The target is a DUF551 domain-containing protein from Peptoclostridium, and the sequence used may be a single domain of it.

Target sequence: MKTWEMIKAFSENPNLVFINKRLEEDEPSLRLKFMEGILVWTKDGKHPYDSEFTISKRVLNDEWIPEEE

The binder is an antibody Fv, with a heavy chain (HC) and a light chain (LC).

Starting design: VH: QVQLVESGGVVVQPGGSLRLSCAASGFTFSSYSMHWVRQAPGKGLEWVSLISSLFGSIHYSDSVKGRFTISRDNSKNSLYLQMNSLRTEDTALYYCAKLYKDDDDRTGLDAWGQGTLVTVSS VL: QSVLTQPPSASGTPGQRVTISCSGSSANVYLDRANWYQHLPGTAPKLLIYSANKRPSGVPDRFSGSKSGTSASLAISGLQSEDEADYYCAAYVRGKPRVFGGGTKLTVL

Co-folded model of the target and the binder:
């Protein structure tokens, strides 16, 4: 799904986890999810990575894949 | 010029252990994800493992998971592969390779070493 | 069965165009990101194509790549005797971060 669809999906269910299709090739474990009310990158699902999630021009055109539980 | 030089390949017995090294030069080592790829005699290329640059993510092929450990030391421009519980099917020429990434995050292994030969034999 | 399937061999004569196919077995195989590698035994592998159709600097434009459906292709135009080598496709695969095809031995007749 596109970035705007991913954001809409989060507004409906903040427990979702997404894979960024562009970044997955170099970072296969990377996920985007909410932790303690903040949208964060994580590689282990438990610890936030220090880089904040930001909406850049490139991110606006990204595709996202929902991770199935 | 980018150079990768593997070392540590020797003859070992099944069940043995071996540590491979890859010395990197000619690029900013810490900025690039690094891979191990092997080729068994008479076989094709087989991906073994990666360690990513940005998040330090580590992944293994199913054939080596639980037996091999990839690591890097950015201060020494070095990549390592610790191989434990070696099997005869681990006999191969082992390459280290650098992952190029373009502005669209599309990737390819654009620099490879010449390889180091590991022989697992009784 | 290989996740990426290549023909075991291909052949052509000097000056001809040869294509080598690489078929993915599932939707988890990202063929829009396929790589192609040339491997001469006794040397390091060389990246020819990434992102299905992009050439790194220094690769001649007679090497080209494409993707259609569940298949990627390497095309070599103006075939030369030094093109005789093994050719591997590779791709990102979810669950198996990177996979190589079985390789294709190209013979120049």
């Amino acid at each position: 799904m596109k970035t705007w669809e991913m954001i809409k999906a989060f507004s409906e269910n903040p427990n979702l986890v997404f894979i960024n299709k562009r970044l997955e090739e170099d970072e296969p474990s990377l996920r985007l999810k909410f932790m303690e009310g903040i949208l964060v990158w994580t590689k282990d699902g438990k610890h936030p990575y220090d880089s904040e999630f930001t909406i850049s021009k490139r991110v606006l055109n990204d595709e996202w894949i929902p991770e199935e539980e | 010029q980018v150079q990768l030089v593997e070392s540590g390949g020797v003859v070992v017995q099944p069940g043995g252990s071996l540590r491979l090294s890859c010395a990197a030069s000619g690029f900013t080592f810490s900025s690039y994800s690094m891979h191990w790829v092997r080729q068994a005699p008479g076989k094709g290329l087989e991906w073994v493992s990666l360690i990513s640059s940005l998040f330090g993510s580590i992944h293994y092929s199913d054939s080596v998971k639980g037996r091999f450990t990839i690591s890097r030391d950015n201060s020494k421009n070095s990549l390592y592969l610790q191989m434990n519980s070696l099997r005869t099917e681990d006999t191969a020429l082992y390459y280290c390779a650098k992952l190029y990434k373009d502005d669209d995050d599309r990737t390819g292994l654009d620099a490879w070493g010449q390889g180091t030969l590991v022989t697992v034999s009784s | 069965q290989s996740v990426l399937t290549q023909p075991p061999s291909a052949s052509g004569t000097p000056g001809q165009r040869v294509t080598i196919s690489c078929s993915g077995s599932s939707a988890n195989v990202y063929l829009d990101r396929a790589n192609w590698y040339q491997h001469l035994p006794g040397t390091a592998p060389k990246l020819l194509i990434y992102s299905a159709n992009k050439r790194p600097s220094g690769v001649p434009d007679r090497f080209s790549g494409s993707k259609s459906g569940t298949s990627a292709s390497l095309a070599i135009s103006g075939l030369q005797s030094e093109d005789e080598a093994d050719y591997y496709c590779a791709a990102y695969v979810r669950g198996k971060p990177r996979v190589f095809g079985g390789g294709t031995k190209l013979t120049v007749l």

The site centres on a helical stretch from K21 to D26 and the loop from E27 to S29, with L30, T42, K43, Y49, R58, E63 and I65 around them. Numbering is sequential along each chain; antibody residues are marked HC or LC, and unmarked residues belong to the target. All structures and binding outcomes here are computed, not measured.

The first candidate combines HC S31D with HC H59L, and in silico it far outperforms the starting design. In CDR-H2, histidine lay against P28 and hydrogen-bonded to S29; leucine keeps only the P28 contact, a natural nonpolar pairing. HC position 31, in CDR-H1, has no steady contact as either residue. The credit cannot be divided, and both mutations are carried forward in the current lead.

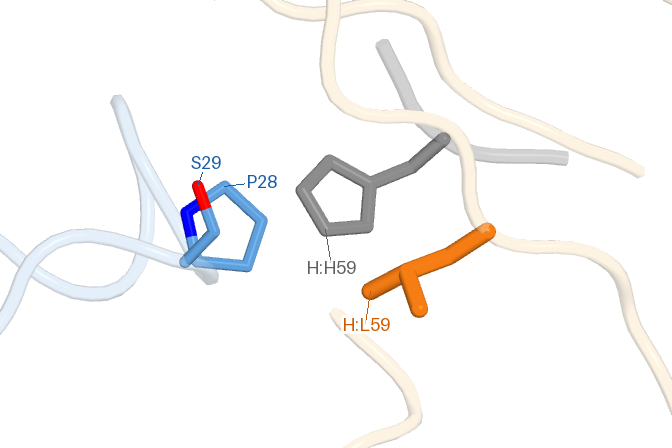
HC H59L beside P28 and S29, with the old side chain in gray, the new one in orange and target residues in blue. Here and below, any dashes link polar atoms that lie close in one sampled model; the text counts only contacts that most of the models share.

HC S52N underperforms the current lead by a wide margin in silico. This CDR-H2 serine nestles against E27 and hydrogen-bonds to it, whereas the asparagine variant cannot be placed reliably on the target. The space beside E27 may be too tight for an amide.

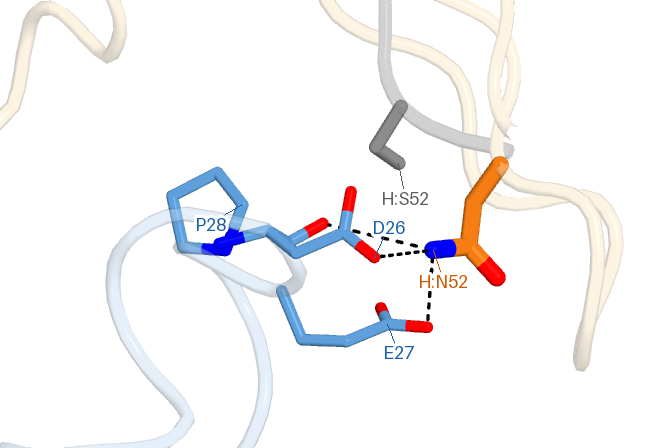
HC S52N with D26, E27 and P28.

With LC P97A, in CDR-L3, the design outperforms the current lead in silico. Neither the lead's proline nor the alanine holds a steady target contact. Elsewhere, HC F55 gains contact with S29 and HC S57 bonds to E27, while other hydrogen bonds to E27 and E24 go. The effect may be indirect, through loop flexibility. The mutation joins the current lead.

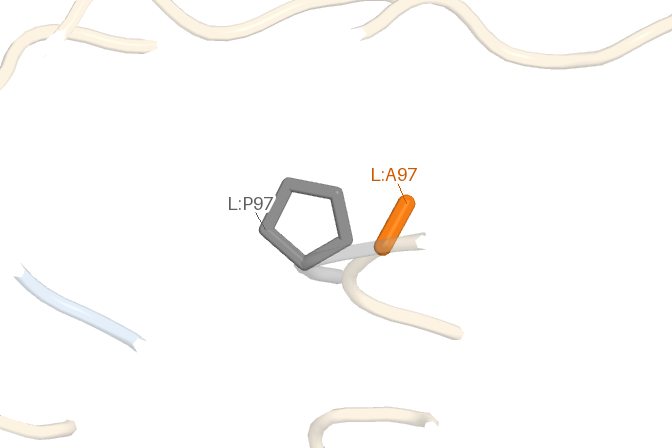
LC P97A, with no target residue near enough to draw.

Pairing HC L54Y with LC G95H gives a candidate that underperforms in silico. The CDR-H2 leucine rested on E27 and Y49; tyrosine stays on Y49 and adds a hydrogen bond to D50 and a backbone bond to E27. The CDR-L3 histidine only grazes I19 and E24. Neighbouring HC F55 loses S29 and T42, which may offset the new bonds.

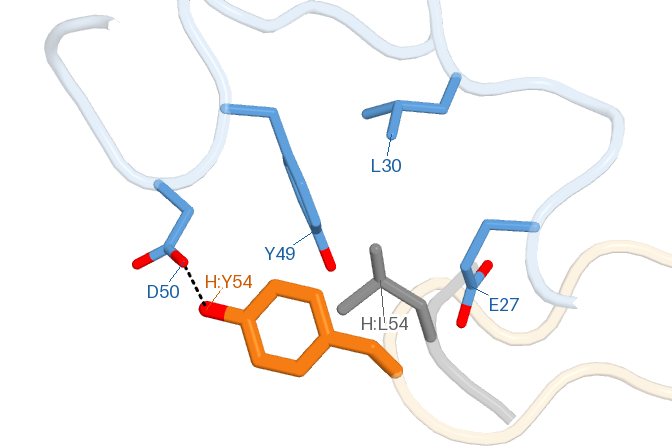
HC L54Y among E27, L30, Y49 and D50.

HC L50Y and LC Y92S together underperform severely in silico. In the current lead, the CDR-H2 leucine just brushes P28 and the CDR-L3 tyrosine covers E24 and E25. The variant has no dependable binding geometry, so crowding at one position cannot be told apart from lost surface at the other.

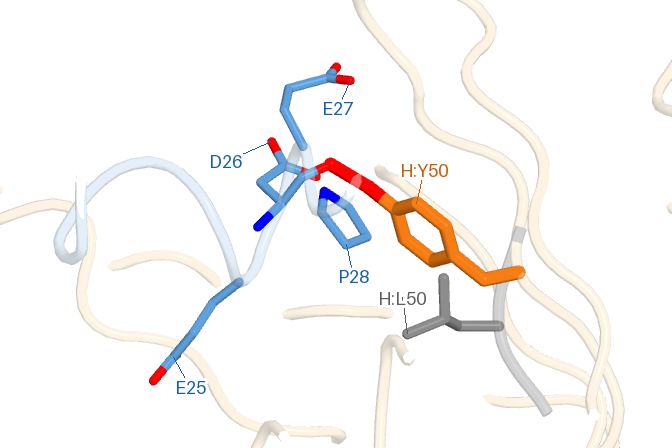
HC L50Y near E25, D26, E27 and P28.

The combination of HC L99V and LC D32F also underperforms heavily in silico. In CDR-H3, leucine lay along E25 and D26, but the shorter valine hardly reaches D26. In CDR-L1, phenylalanine replaces a salt bridge to K21 with simple contact. Either loss could matter.

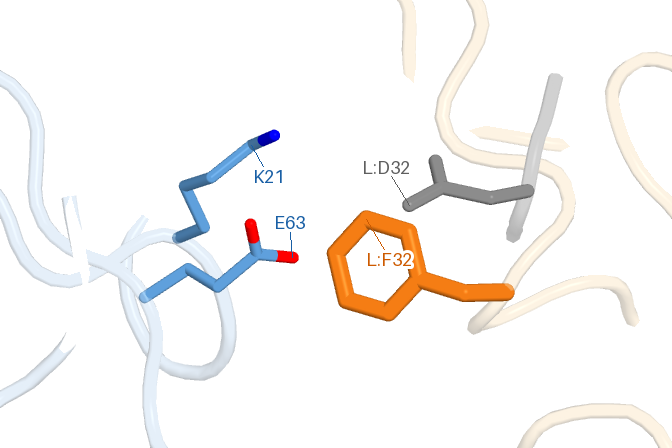
LC D32F beside K21 and E63.

LC R94N, in CDR-L3, underperforms the current lead in silico. Asparagine keeps arginine's contact with I65 and adds a hydrogen bond to E24, so the local contacts do not explain the decline. Giving up a positive charge near an acidic surface may contribute.

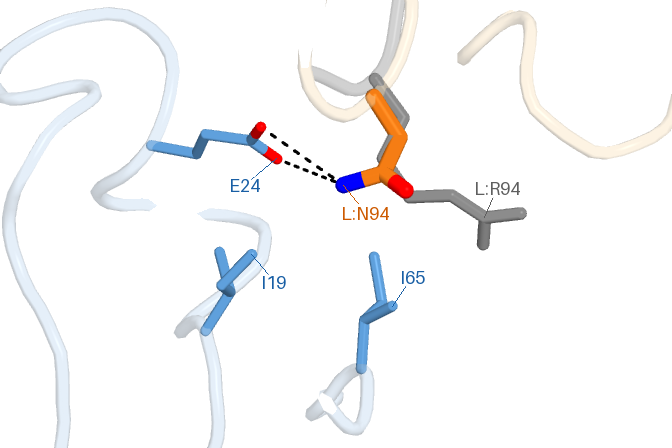
LC R94N with I19, E24 and I65.

Next come HC D103L and LC R33D, which strongly underperform in silico. The CDR-H3 aspartate lay against R58 and made backbone hydrogen bonds to R22 and R58, while the CDR-L1 arginine leaned on R22. No trustworthy complex emerges for the variant. Removing an acid near R58 and adding one near E25 could both be unfavorable.

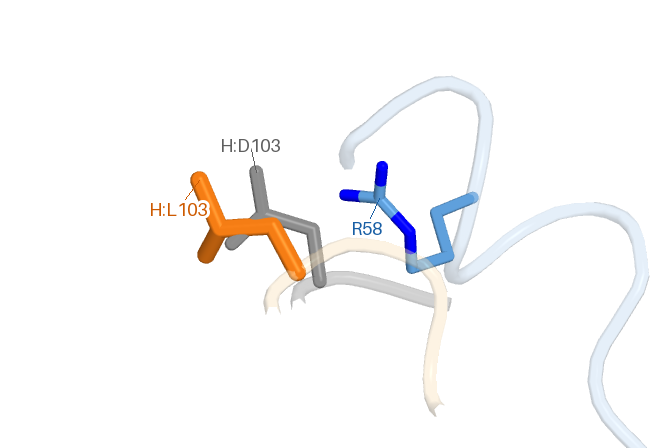
HC D103L beside R58, with the variant overlaid on the earlier design's pose.

On its own, HC L50W substantially underperforms in silico. Tryptophan presses against E25 and P28, where leucine hardly reached the target, and LC R33 gains a salt bridge to E25. However, HC S52 loses its close fit to E27, and HC F55 loses S29 and T42. The large ring probably disturbs the rest of CDR-H2.

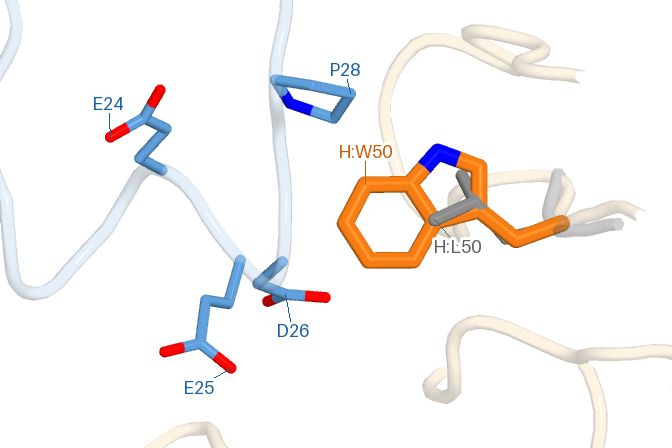
HC L50W facing E24, E25, D26 and P28.

Another CDR-H3 mutation, HC D104L, underperforms in silico. Aspartate formed a salt bridge with R58, whereas leucine merely skims R22 and R58. This basic corner of the site appears to prefer an acidic partner.

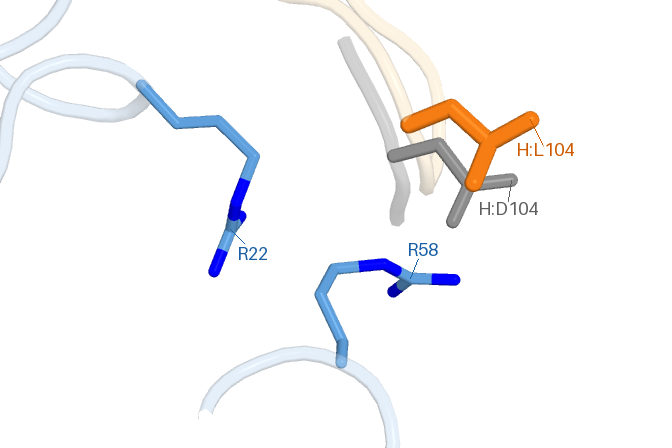
HC D104L next to R22 and R58.

A candidate carrying HC S57N and LC R94I underperforms by a large margin in silico. The CDR-H2 serine hydrogen-bonded to both E27 and S29; asparagine engages S29 but lets go of E27. Isoleucine spreads across I19, E24 and I65, yet LC Y30 loses its bond to E24. As with LC R94N, added local contact accompanies a poorer result, though here the blame may be shared.

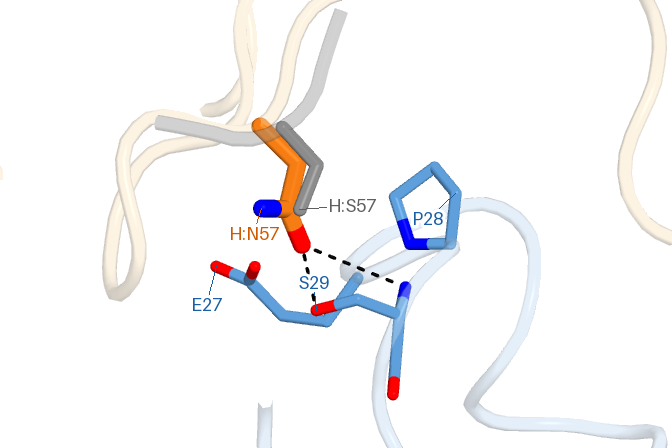
HC S57N with E27, P28 and S29.

When HC S52N is combined with LC Y30H, the design greatly underperforms in silico. The CDR-L1 tyrosine spanned K21, E24 and I65 and hydrogen-bonded to E24; the variant's placement is too uncertain to read contacts from. HC S52N fared very poorly alone, so this says little about the histidine.

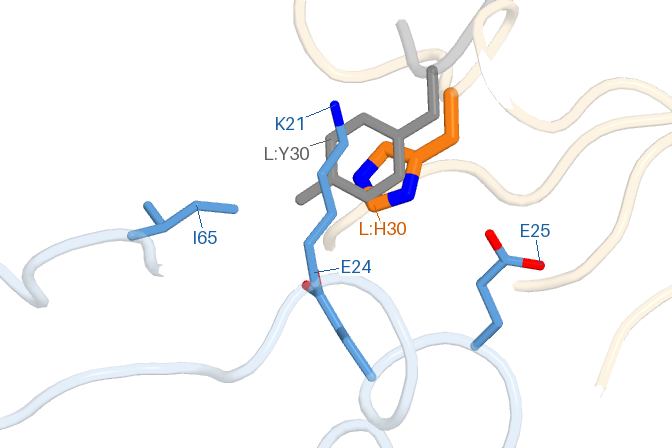
LC Y30H near K21, E24, E25 and I65.

HC L54V plus HC T107Y markedly underperforms in silico. Valine gives up leucine's packing against E27 and Y49, making only a backbone bond to E27. In CDR-H3, tyrosine lies over E25 and D26 but forfeits threonine's hydrogen bond to E25. Each drops a specific interaction, and neither is tested alone.

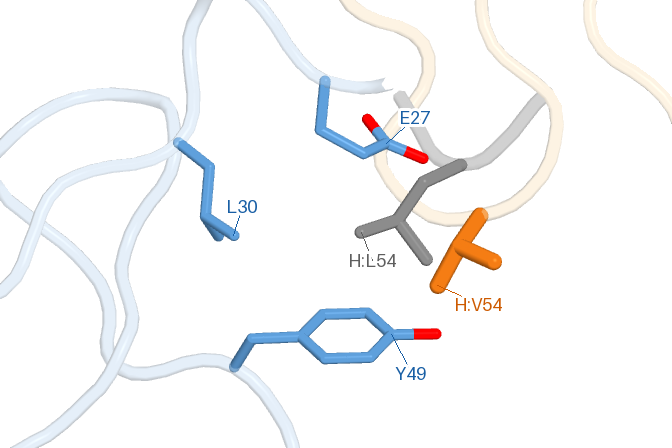
HC L54V with E27, L30 and Y49.

Together, HC S33T and LC Y92R underperform sharply in silico. In CDR-H1, threonine preserves serine's hydrogen bonds to the D26 side chain and backbone. Arginine covers E24 and E25 as tyrosine did and adds a salt bridge to E24, although LC Y30 no longer lies against that glutamate. These contacts do not readily explain so large a drop.

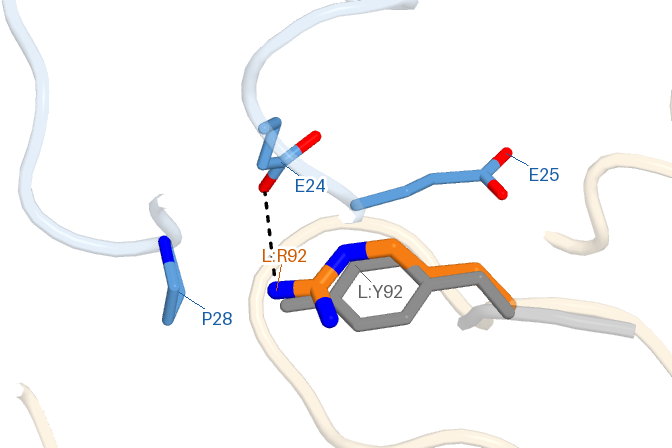
LC Y92R against E24, E25 and P28.

HC F55Y adds just a hydroxyl, and it underperforms in silico. This CDR-H2 phenylalanine sits among E27, S29, L30, T42, K43 and Y49. Tyrosine retains E27, L30 and Y49, along with the backbone bond to E27, but loses the others. The pocket seems to suit a ring without a polar tip.

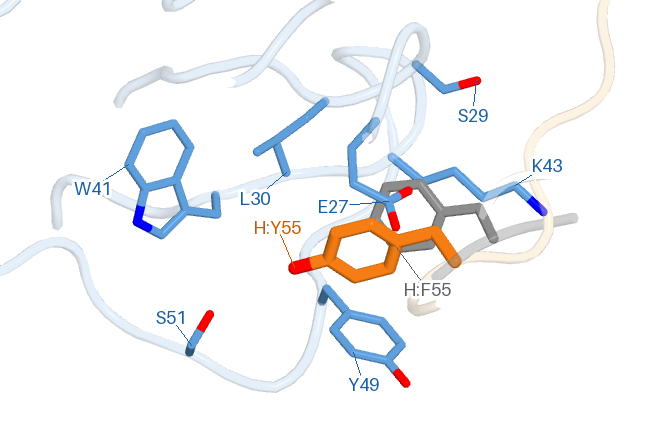
HC F55Y among E27, S29, L30, W41, K43, Y49 and S51.

For LC D32N, the result is a design that far underperforms in silico. Aspartate formed a salt bridge with K21 while sitting near the like charge of E63. Asparagine hydrogen-bonds to E63 but loses the bridge, as phenylalanine did. Pairing with K21 appears to be worth more than relieving that repulsion.

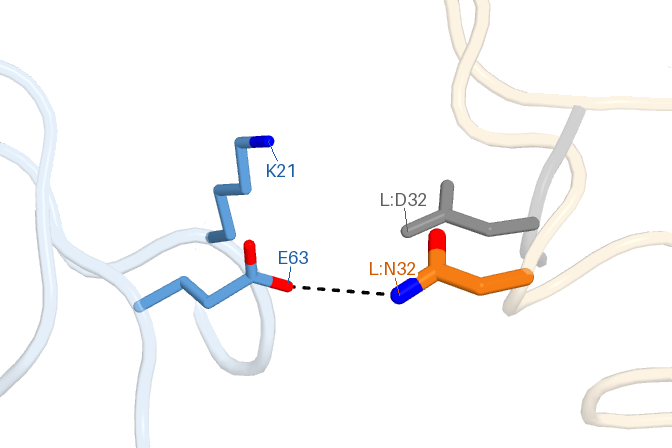
LC D32N beside K21 and E63.

HC L54P with HC L99F underperforms steeply in silico. Both leucines lay against the target, the first on E27 and Y49 and the second on E25 and D26, and the variant finds no credible docked arrangement. Proline may distort CDR-H2, or phenylalanine may crowd the helix.

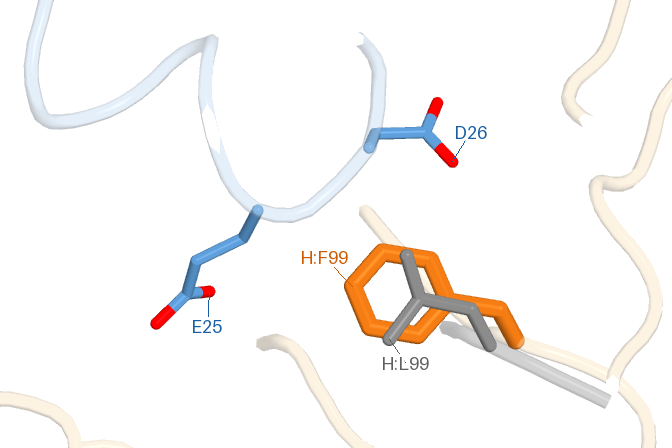
HC L99F near E25 and D26.

The pair HC L50Q and LC R33N considerably underperforms the current lead in silico. Glutamine hydrogen-bonds to the E25 backbone, and asparagine trades arginine's contact with R22 for a hydrogen bond to E25. Meanwhile HC F55 loses S29 and T42, and HC S57 loses E27. The new polar bonds may not repay that rearrangement.

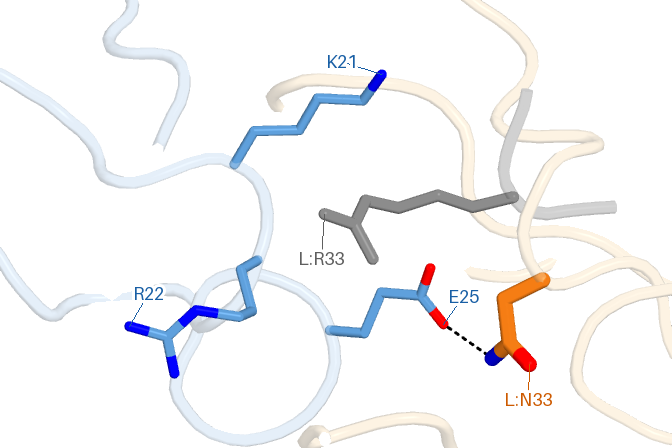
LC R33N with K21, R22 and E25.

The best design overall carries HC S31D, HC H59L and LC P97A. It far outperforms the start in silico, and its predicted interface is moderately confident.

Final design: VH: QVQLVESGGVVVQPGGSLRLSCAASGFTFSDYSMHWVRQAPGKGLEWVSLISSLFGSILYSDSVKGRFTISRDNSKNSLYLQMNSLRTEDTALYYCAKLYKDDDDRTGLDAWGQGTLVTVSS VL: QSVLTQPPSASGTPGQRVTISCSGSSANVYLDRANWYQHLPGTAPKLLIYSANKRPSGVPDRFSGSKSGTSASLAISGLQSEDEADYYCAAYVRGKARVFGGGTKLTVL

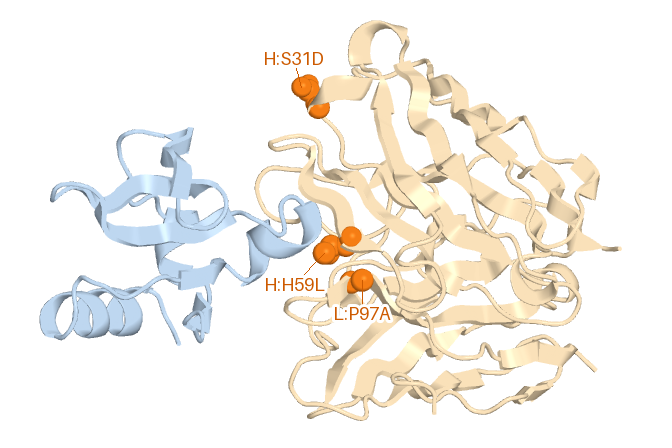
The final complex, with the target in pale blue, the binder in pale orange and side chains that differ from the start as orange spheres.

The predictions favor a binder that holds the E24 to S29 stretch with closely fitting side chains. Small hydroxyl residues serve well: HC S33 at D26, HC S52 and HC S57 at E27, and HC T107 at E25. Phenylalanine suits the L30 and Y49 pocket at HC 55. The best design also has leucines at HC 54, 59 and 99, and tyrosines at LC 30 and 92 around E24, though these were changed only in pairs.

Charges are best matched locally, with aspartates at LC 32 for K21 and HC 104 for R58. In the final model, HC K101 and HC R106 pair with D26 and LC R98 with E25, although none of the three was varied. The predictions also favor keeping arginine at LC 94, and alanine over proline at LC 97. They argue against enlarging HC 50, 52 or 55, neutralizing the two aspartates, or accepting an extra hydrogen bond at the cost of an established salt bridge or the fit of CDR-H2.